# Mutations in an antibody Fv modelled against a DUF4242 domain-containing protein

The starting design was an antibody Fv set against a DUF4242 domain-containing protein from Desulfobulbaceae. All structures and effects described here were computed, and none was confirmed by experiment.

Target sequence: MAEEKIRFLPYEQAAELVAAIQEEEDIDNPDRHILTVYNHEDRAICWFDFDEVMHDAGITGMSEASRQTVTDYVLHRIPDWVQGK

Starting design: VH: DVQLQESGPSLVKPSQTLSLTCSVTGDSITNRIWSWIRKFPGNRLEYMGYVHYSGRAYYNPSLKSRISITRDTSKNQYYLDLNSVTTEDTATYYCANQMGKYWGQGTLVTVSA VL: DIVLTQSPATLSVTPGNSVSLSCRASQSIYLFLHWYQQKSHESPRLLIKAASTLVSGIPSRFSGSGSGTDFTLSINSVETEDFGMYFCQQTFNLPFTFGGGTKLEIK

Heavy-chain and light-chain residues are marked HC and LC and numbered sequentially along each chain. Residues without a chain label belong to the target.

The HC gathered around the target loop bearing His40, Glu41 and Asp42 and reached the strand residues Gln22 and Tyr38. The LC covered the stretch from Ala15 to Ile21 and the helix carrying Glu64, Arg67, Gln68 and Thr71. This design served as the first running best.

## HC Arg56Phe and LC Tyr30Thr/Ser52Gly/Phe92Leu

This variant was predicted to bind far more weakly and was set aside. LC Tyr30 had hydrogen-bonded to Gln68, LC Phe92 had rested against Arg67, and both had touched Thr71. The other two positions had been peripheral. No reliable pose emerged, so the loss of two aromatic rings facing the helix was only a plausible cause.

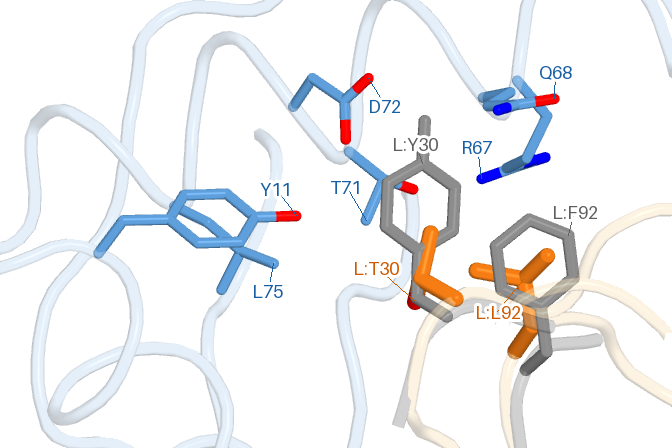
LC Tyr30Thr/Phe92Leu near Arg67, Gln68 and Thr71, with old side chains in gray, new ones in orange and target residues in blue. Here and below, any dashes link polar atoms that lie close in one sampled model; the text follows the consensus of the predictions, so the two can differ.

## HC Ile33Trp

Predicted affinity was lower, and the mutation was dropped. In CDR-H1, isoleucine had lain against Tyr38 and Asp42, whereas tryptophan met Tyr38 and Gln22. Hydrogen bonds from HC Tyr50 to Gln22 and from HC Tyr53 to the Ala44 backbone disappeared. The bulky ring probably displaced its neighbours, at a cost that new polar contacts elsewhere did not repay.

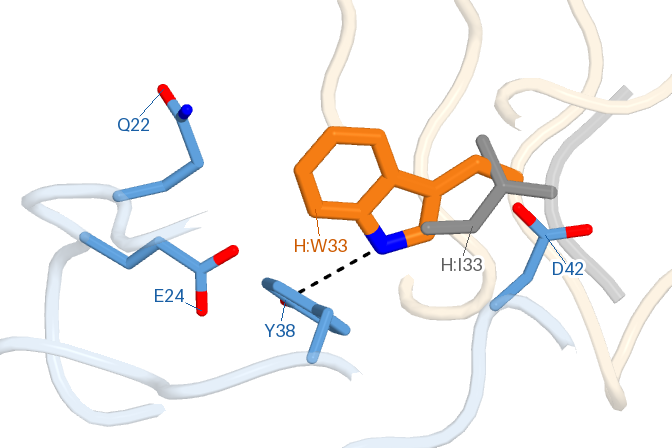
HC Ile33Trp with Gln22, Tyr38 and Asp42.

## HC Tyr50Ser and LC Thr53Lys/Thr91Ser/Asn93Asp

The modelled interaction got stronger, and all four mutations entered the running best. LC Lys53 formed a salt bridge with Glu16 and LC Asp93 formed one with Arg67, where the neutral originals had made only glancing contact. LC Ser91 preserved the hydrogen bond to the Ala19 backbone, while HC Ser50 gave up the one to Gln22. Better charge pairing may have helped, but this variant could not apportion the gain.

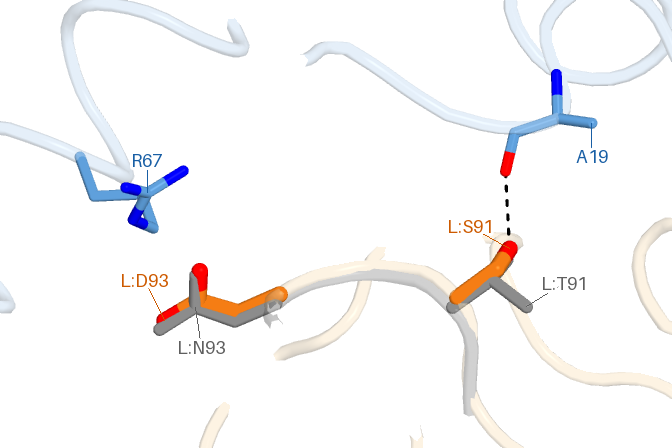
LC Thr91Ser/Asn93Asp with Ala19 and Arg67.

## HC Asn97Tyr

This mutation was predicted to weaken binding greatly and was not kept. The CDR-H3 asparagine had hydrogen-bonded to Asp42 and fitted closely against it, but tyrosine merely grazed it. HC Ile33 also lost Asp42, and the salt bridge from HC Arg32 to Glu41 broke, suggesting that the ring was too large for this site.

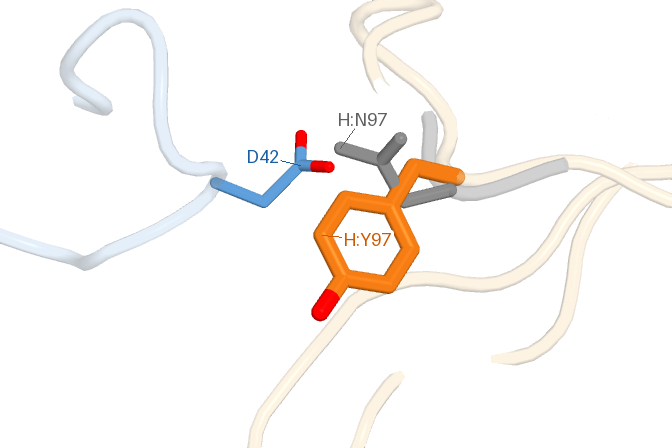
HC Asn97Tyr beside Asp42.

## HC Asn97Leu

The leucine variant was expected to be a weaker binder, so asparagine stayed. Leucine remained against Asp42 but could not donate a side-chain hydrogen bond to it, and HC Ile33 again lost that residue. The smaller penalty than with tyrosine suggested that both size and polarity mattered.

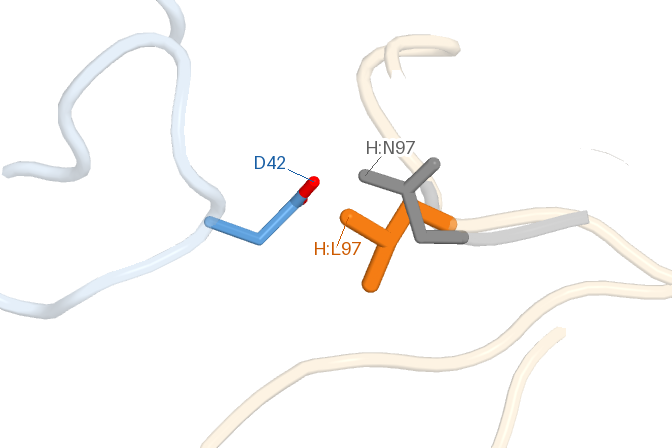
HC Asn97Leu beside Asp42.

## HC Asn97Asp and LC Tyr30Gly/Asp93Glu/Phe96Leu

Predicted affinity was much lower, and the set was discarded. With no dependable pose, the new contacts were unknown. HC Asp97 would have replaced a hydrogen-bond donor with a like charge beside Asp42, and LC Gly30 removed the ring facing Gln68 and Thr71. The other mutations lengthened the partner of Arg67 and trimmed a side chain near Ala20 and Gln22. Any could have contributed.

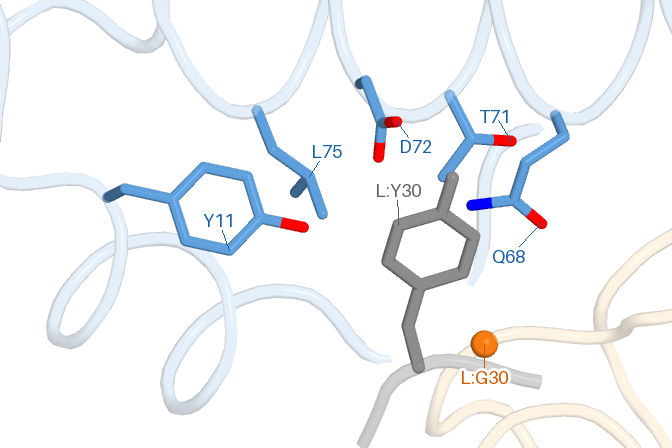
LC Tyr30Gly with Gln68, Thr71 and Asp72.

## LC Ser91Asp

This single mutation was predicted to make binding far weaker and was rejected. The CDR-L3 serine had hydrogen-bonded to the Ala19 backbone, and the variant could not be placed with confidence. A carboxylate is costly to bury and cannot donate a hydrogen bond as a hydroxyl does, which probably explained the result.

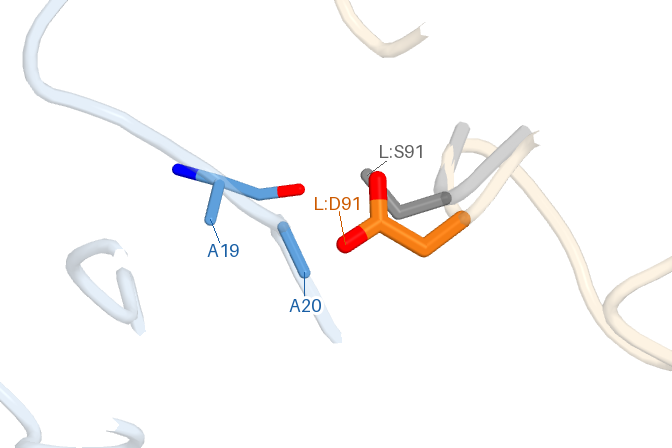
LC Ser91Asp near Ala19 and Ala20, with the variant laid onto the earlier design's pose.

## HC Ile33Leu and LC Tyr30Thr/Ser91Leu/Leu94Phe

The modelled interaction became much weaker, leaving the running best unchanged. HC Leu33 kept Tyr38 but lost Asp42. LC Thr30 made none of the tyrosine's hydrogen bonds to Gln68, LC Leu91 lacked the bond to Ala19, and LC Phe94 lost the leucine's contact with Gln22. Since every site gave something up, none could be singled out.

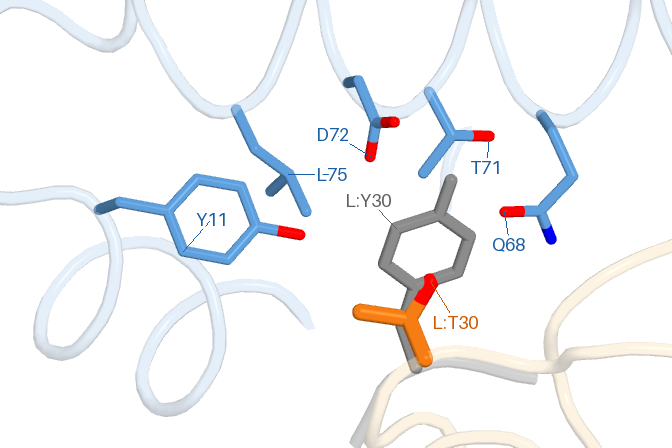
LC Tyr30Thr with Tyr11, Gln68 and Thr71.

## HC Lys101Thr and LC Lys53Thr/Ser91Thr/Asp93Asn

This variant was expected to be a far weaker binder and was not retained. Salt bridges were lost from HC position 101 to Glu41, LC position 53 to Glu16 and LC position 93 to Arg67, although LC Asn93 still hydrogen-bonded to that arginine. LC Thr91 kept the Ala19 bond, while LC Tyr30 lost one to Gln68. Reduced charge pairing was a likely contributor.

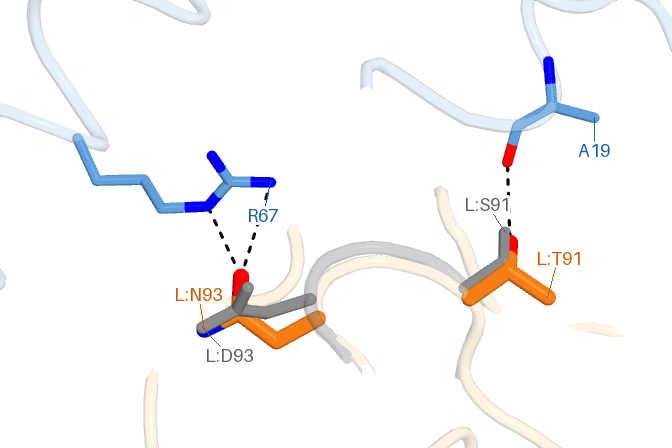
LC Ser91Thr/Asp93Asn with Ala19 and Arg67.

## HC Arg32Tyr and LC Leu31Ile/Phe92Arg/Asp93Glu

Together these mutations were predicted to weaken binding sharply, and none was kept. HC Tyr32 stayed against Asp42 but lost the arginine's bonds to Glu41. In CDR-L3, LC Arg92 only skimmed the helix and LC Glu93 made no salt bridge with Arg67. LC Ile31 added Glu16 to its Ala15 contact, but the interface appeared to loosen on both chains.

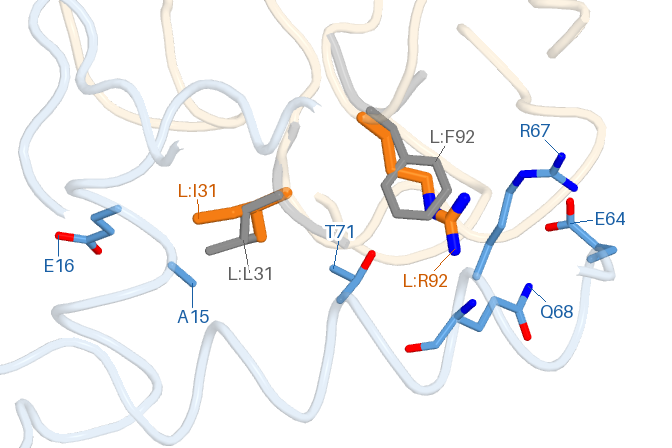
LC Phe92Arg/Leu31Ile with Ala15, Glu16, Arg67 and Thr71.

## HC Tyr53Phe/Asn97Asp and LC Asp93Asn/Leu94Ser

Predicted affinity fell steeply, and the running best stood. HC Tyr53 had made only light contacts, whereas LC Asp93 had paired with Arg67 and LC Leu94 had leaned on Gln22. As in the earlier variant carrying HC Asp97, no trustworthy pose was found. Repulsion from Asp42 would fit both results, though neither isolated it.

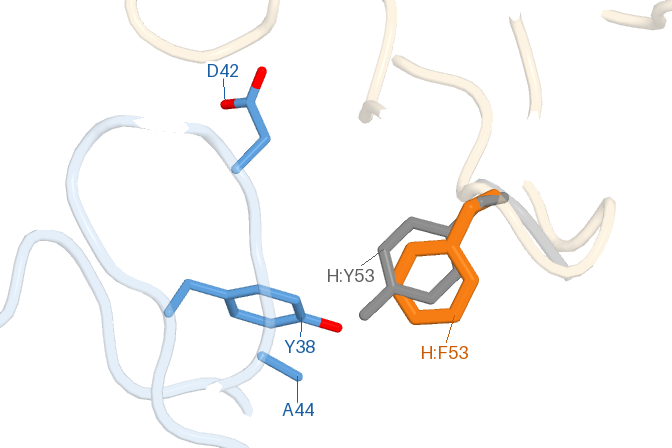
HC Tyr53Phe near Tyr38, Asp42 and Ala44, with the variant laid onto the earlier design's pose.

## LC Lys53Thr

Predicted affinity was essentially unchanged, and lysine remained in the running best. Restoring the CDR-L2 threonine removed the salt bridge to Glu16, while a new one appeared between HC Arg56 and Glu25. The Glu16 pair was either worth little or readily compensated, so it was unlikely to explain the earlier four-mutation gain by itself.

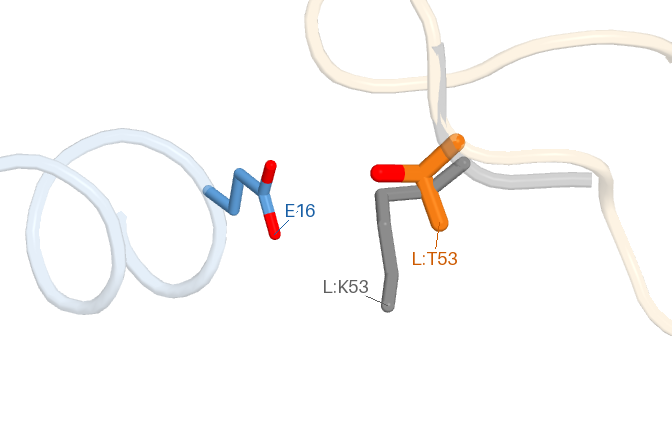
LC Lys53Thr beside Glu16.

## LC Phe92Arg

On its own, this mutation was predicted to weaken binding and was set aside. Arginine gained a salt bridge with Glu64 but gave up the ring's contacts with Arg67 and Thr71. LC Ser28 and LC Tyr30 each lost a hydrogen bond to Gln68, and LC Asp93 came close to the like-charged Glu64. A snug fit against the helix seemed to matter more than an added ion pair.

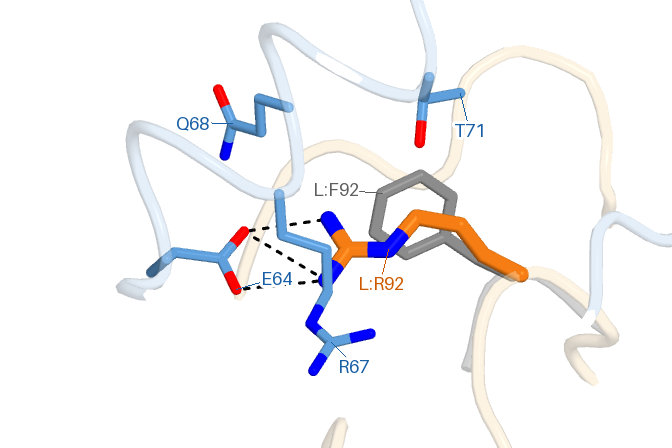
LC Phe92Arg with Glu64, Arg67, Gln68 and Thr71.

## HC Arg32Lys

The lysine variant was predicted to bind more weakly, so arginine was retained. Lysine still touched Asp42 but formed neither the salt bridge to Glu41 nor the hydrogen bond to its backbone. HC Lys101 also lost its Glu41 pairing. The site apparently needed the reach and multiple donors of arginine as well as its charge.

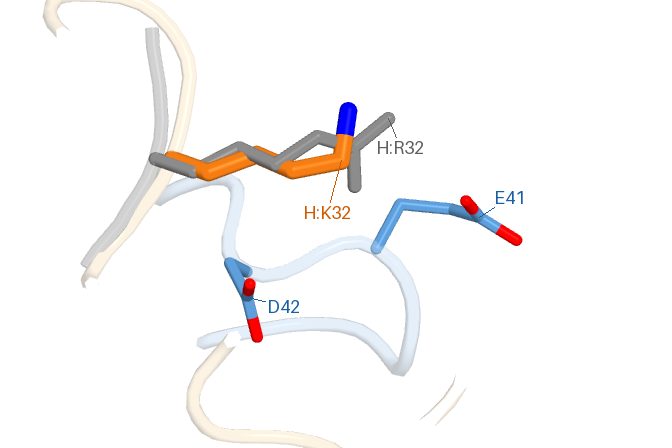
HC Arg32Lys with Glu41 and Asp42.

## LC Phe96Val

The modelled interaction got far weaker, and the mutation was discarded. Phenylalanine had only brushed Ala20 and Gln22, so its direct contacts did not explain so large an effect. Valine made no lasting contact, and LC Tyr30 and LC Phe32 drew back from Gln68 and Ile21, respectively. The ring may have supported the surrounding binder loops.

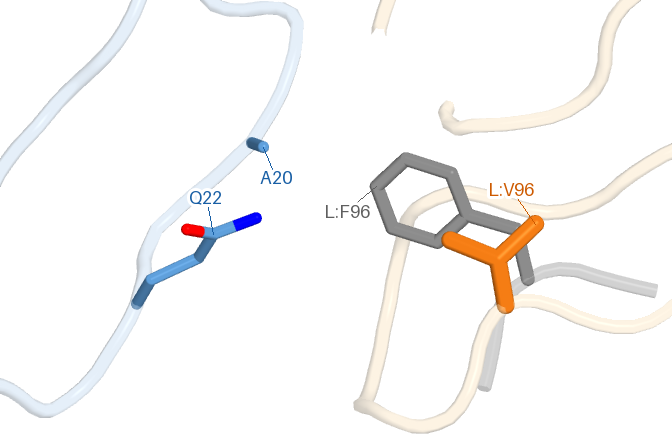
LC Phe96Val near Ala20 and Gln22.

## HC Tyr58Asn/Gln98Arg/Met99Phe and LC Ser91Thr

Predicted affinity was lower, and the set was not adopted. HC Arg98 gained a hydrogen bond to Gln22, contact with Tyr38 and a salt bridge with Asp42. HC Phe99 covered more surface but lacked the backbone hydrogen bond that HC Met99 had made to Asp42. HC position 58 stayed out of contact, and LC Thr91 kept its Ala19 bond. HC Ile33 and HC Asn97 no longer sat tightly against Asp42, hinting at crowding around that loop.

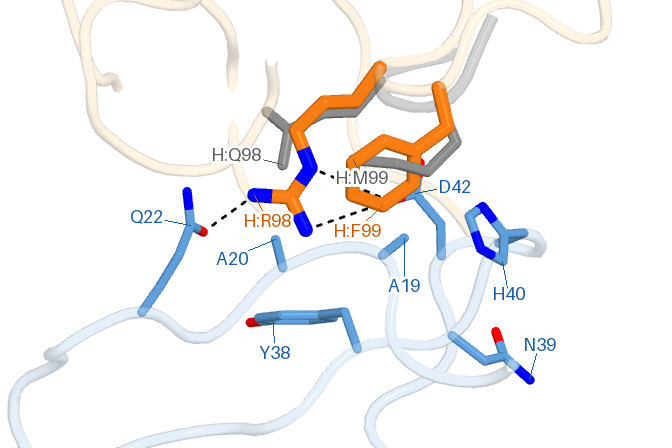
HC Met99Phe/Gln98Arg with Ala19, Gln22, Tyr38, His40 and Asp42.

## HC Arg56Ala and LC Leu31Asn/Lys49Gln/Ser91Lys

This variant was expected to be a much weaker binder and was dropped. HC Arg56 had paired with Glu24, LC Leu31 had touched Ala15, and the framework residue LC Lys49 had lain against His40. LC Lys91 put a long, charged side chain where serine had bonded to Ala19. No credible pose was obtained, and the causes could not be separated.

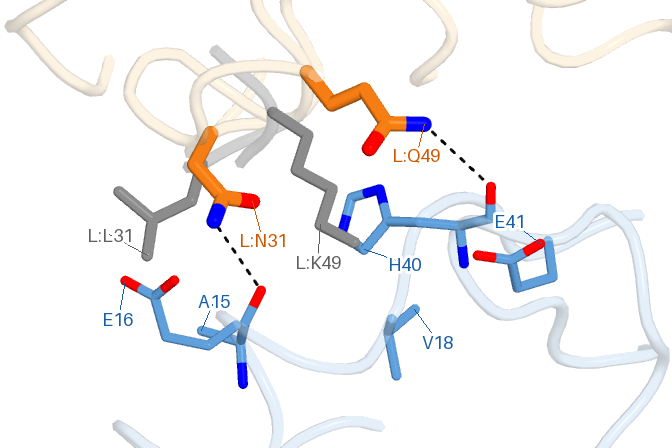
LC Leu31Asn/Lys49Gln with Ala15, Glu16 and His40.

## HC Gln98Trp

This mutation was predicted to strengthen binding and joined the running best. The CDR-H3 glutamine had made only marginal contact with Gln22 and Asp42. Tryptophan spread across Ala20, Gln22 and Tyr38, and both its backbone and that of HC Ile33 hydrogen-bonded to Asp42, although HC Ser54 lost contact with Ile27. The indole probably filled underused space over the strands while preserving the hold on the loop.

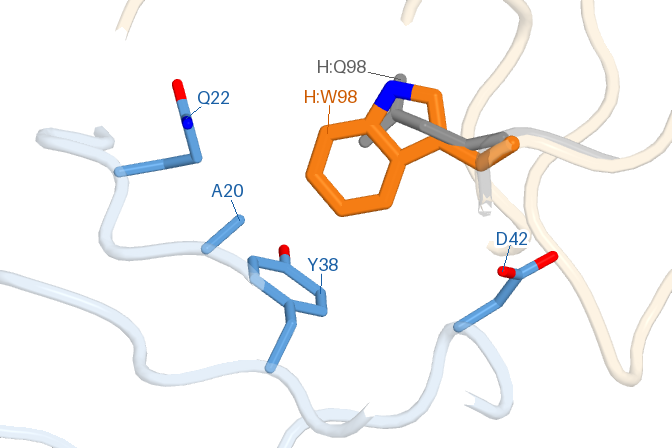
HC Gln98Trp with Ala20, Gln22, Tyr38 and Asp42.

## The resulting design and the target's preferences

The best design carried HC Tyr50Ser/Gln98Trp and LC Thr53Lys/Thr91Ser/Asn93Asp. It was predicted to bind far more tightly than the start, with a confidently modelled interface.

Final design: VH: DVQLQESGPSLVKPSQTLSLTCSVTGDSITNRIWSWIRKFPGNRLEYMGSVHYSGRAYYNPSLKSRISITRDTSKNQYYLDLNSVTTEDTATYYCANWMGKYWGQGTLVTVSA VL: DIVLTQSPATLSVTPGNSVSLSCRASQSIYLFLHWYQQKSHESPRLLIKAASKLVSGIPSRFSGSGSGTDFTLSINSVETEDFGMYFCQQSFDLPFTFGGGTKLEIK

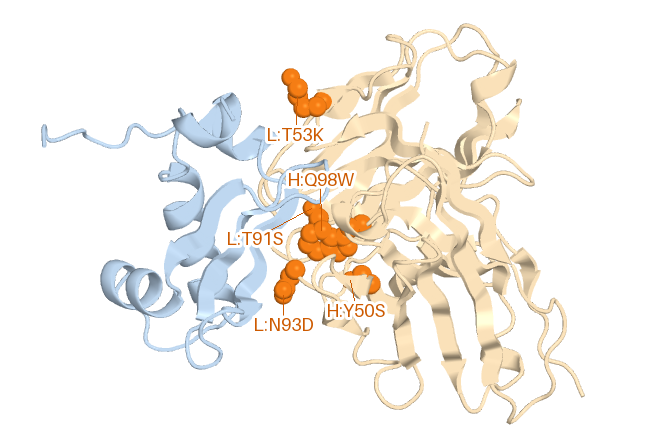
The final complex, with the target in pale blue, the binder in pale orange and side chains that differ from the start as orange spheres.

At the acidic loop, the predictions favored arginine at HC position 32 for Glu41, accompanied by HC Lys101. Asp42 was best served by the compact, neutral donor HC Asn97, with HC Ile33 and HC Met99 alongside. The strand surface of Ala20, Gln22 and Tyr38 suited a large aromatic at HC position 98.

On the LC, the predictions favored a small hydroxyl at position 91 for the Ala19 backbone and phenylalanine at positions 92 and 96. LC Tyr30 against Gln68 and LC Asp93 against Arg67 were also preferred, though both were changed only in combinations. The Glu16 salt bridge appeared dispensable.

The predictions argued against added bulk at HC positions 33 and 97, loss of the hydrogen-bond donor beside Asp42, charge at LC position 91, and exchanging a well-seated aromatic ring for a salt bridge.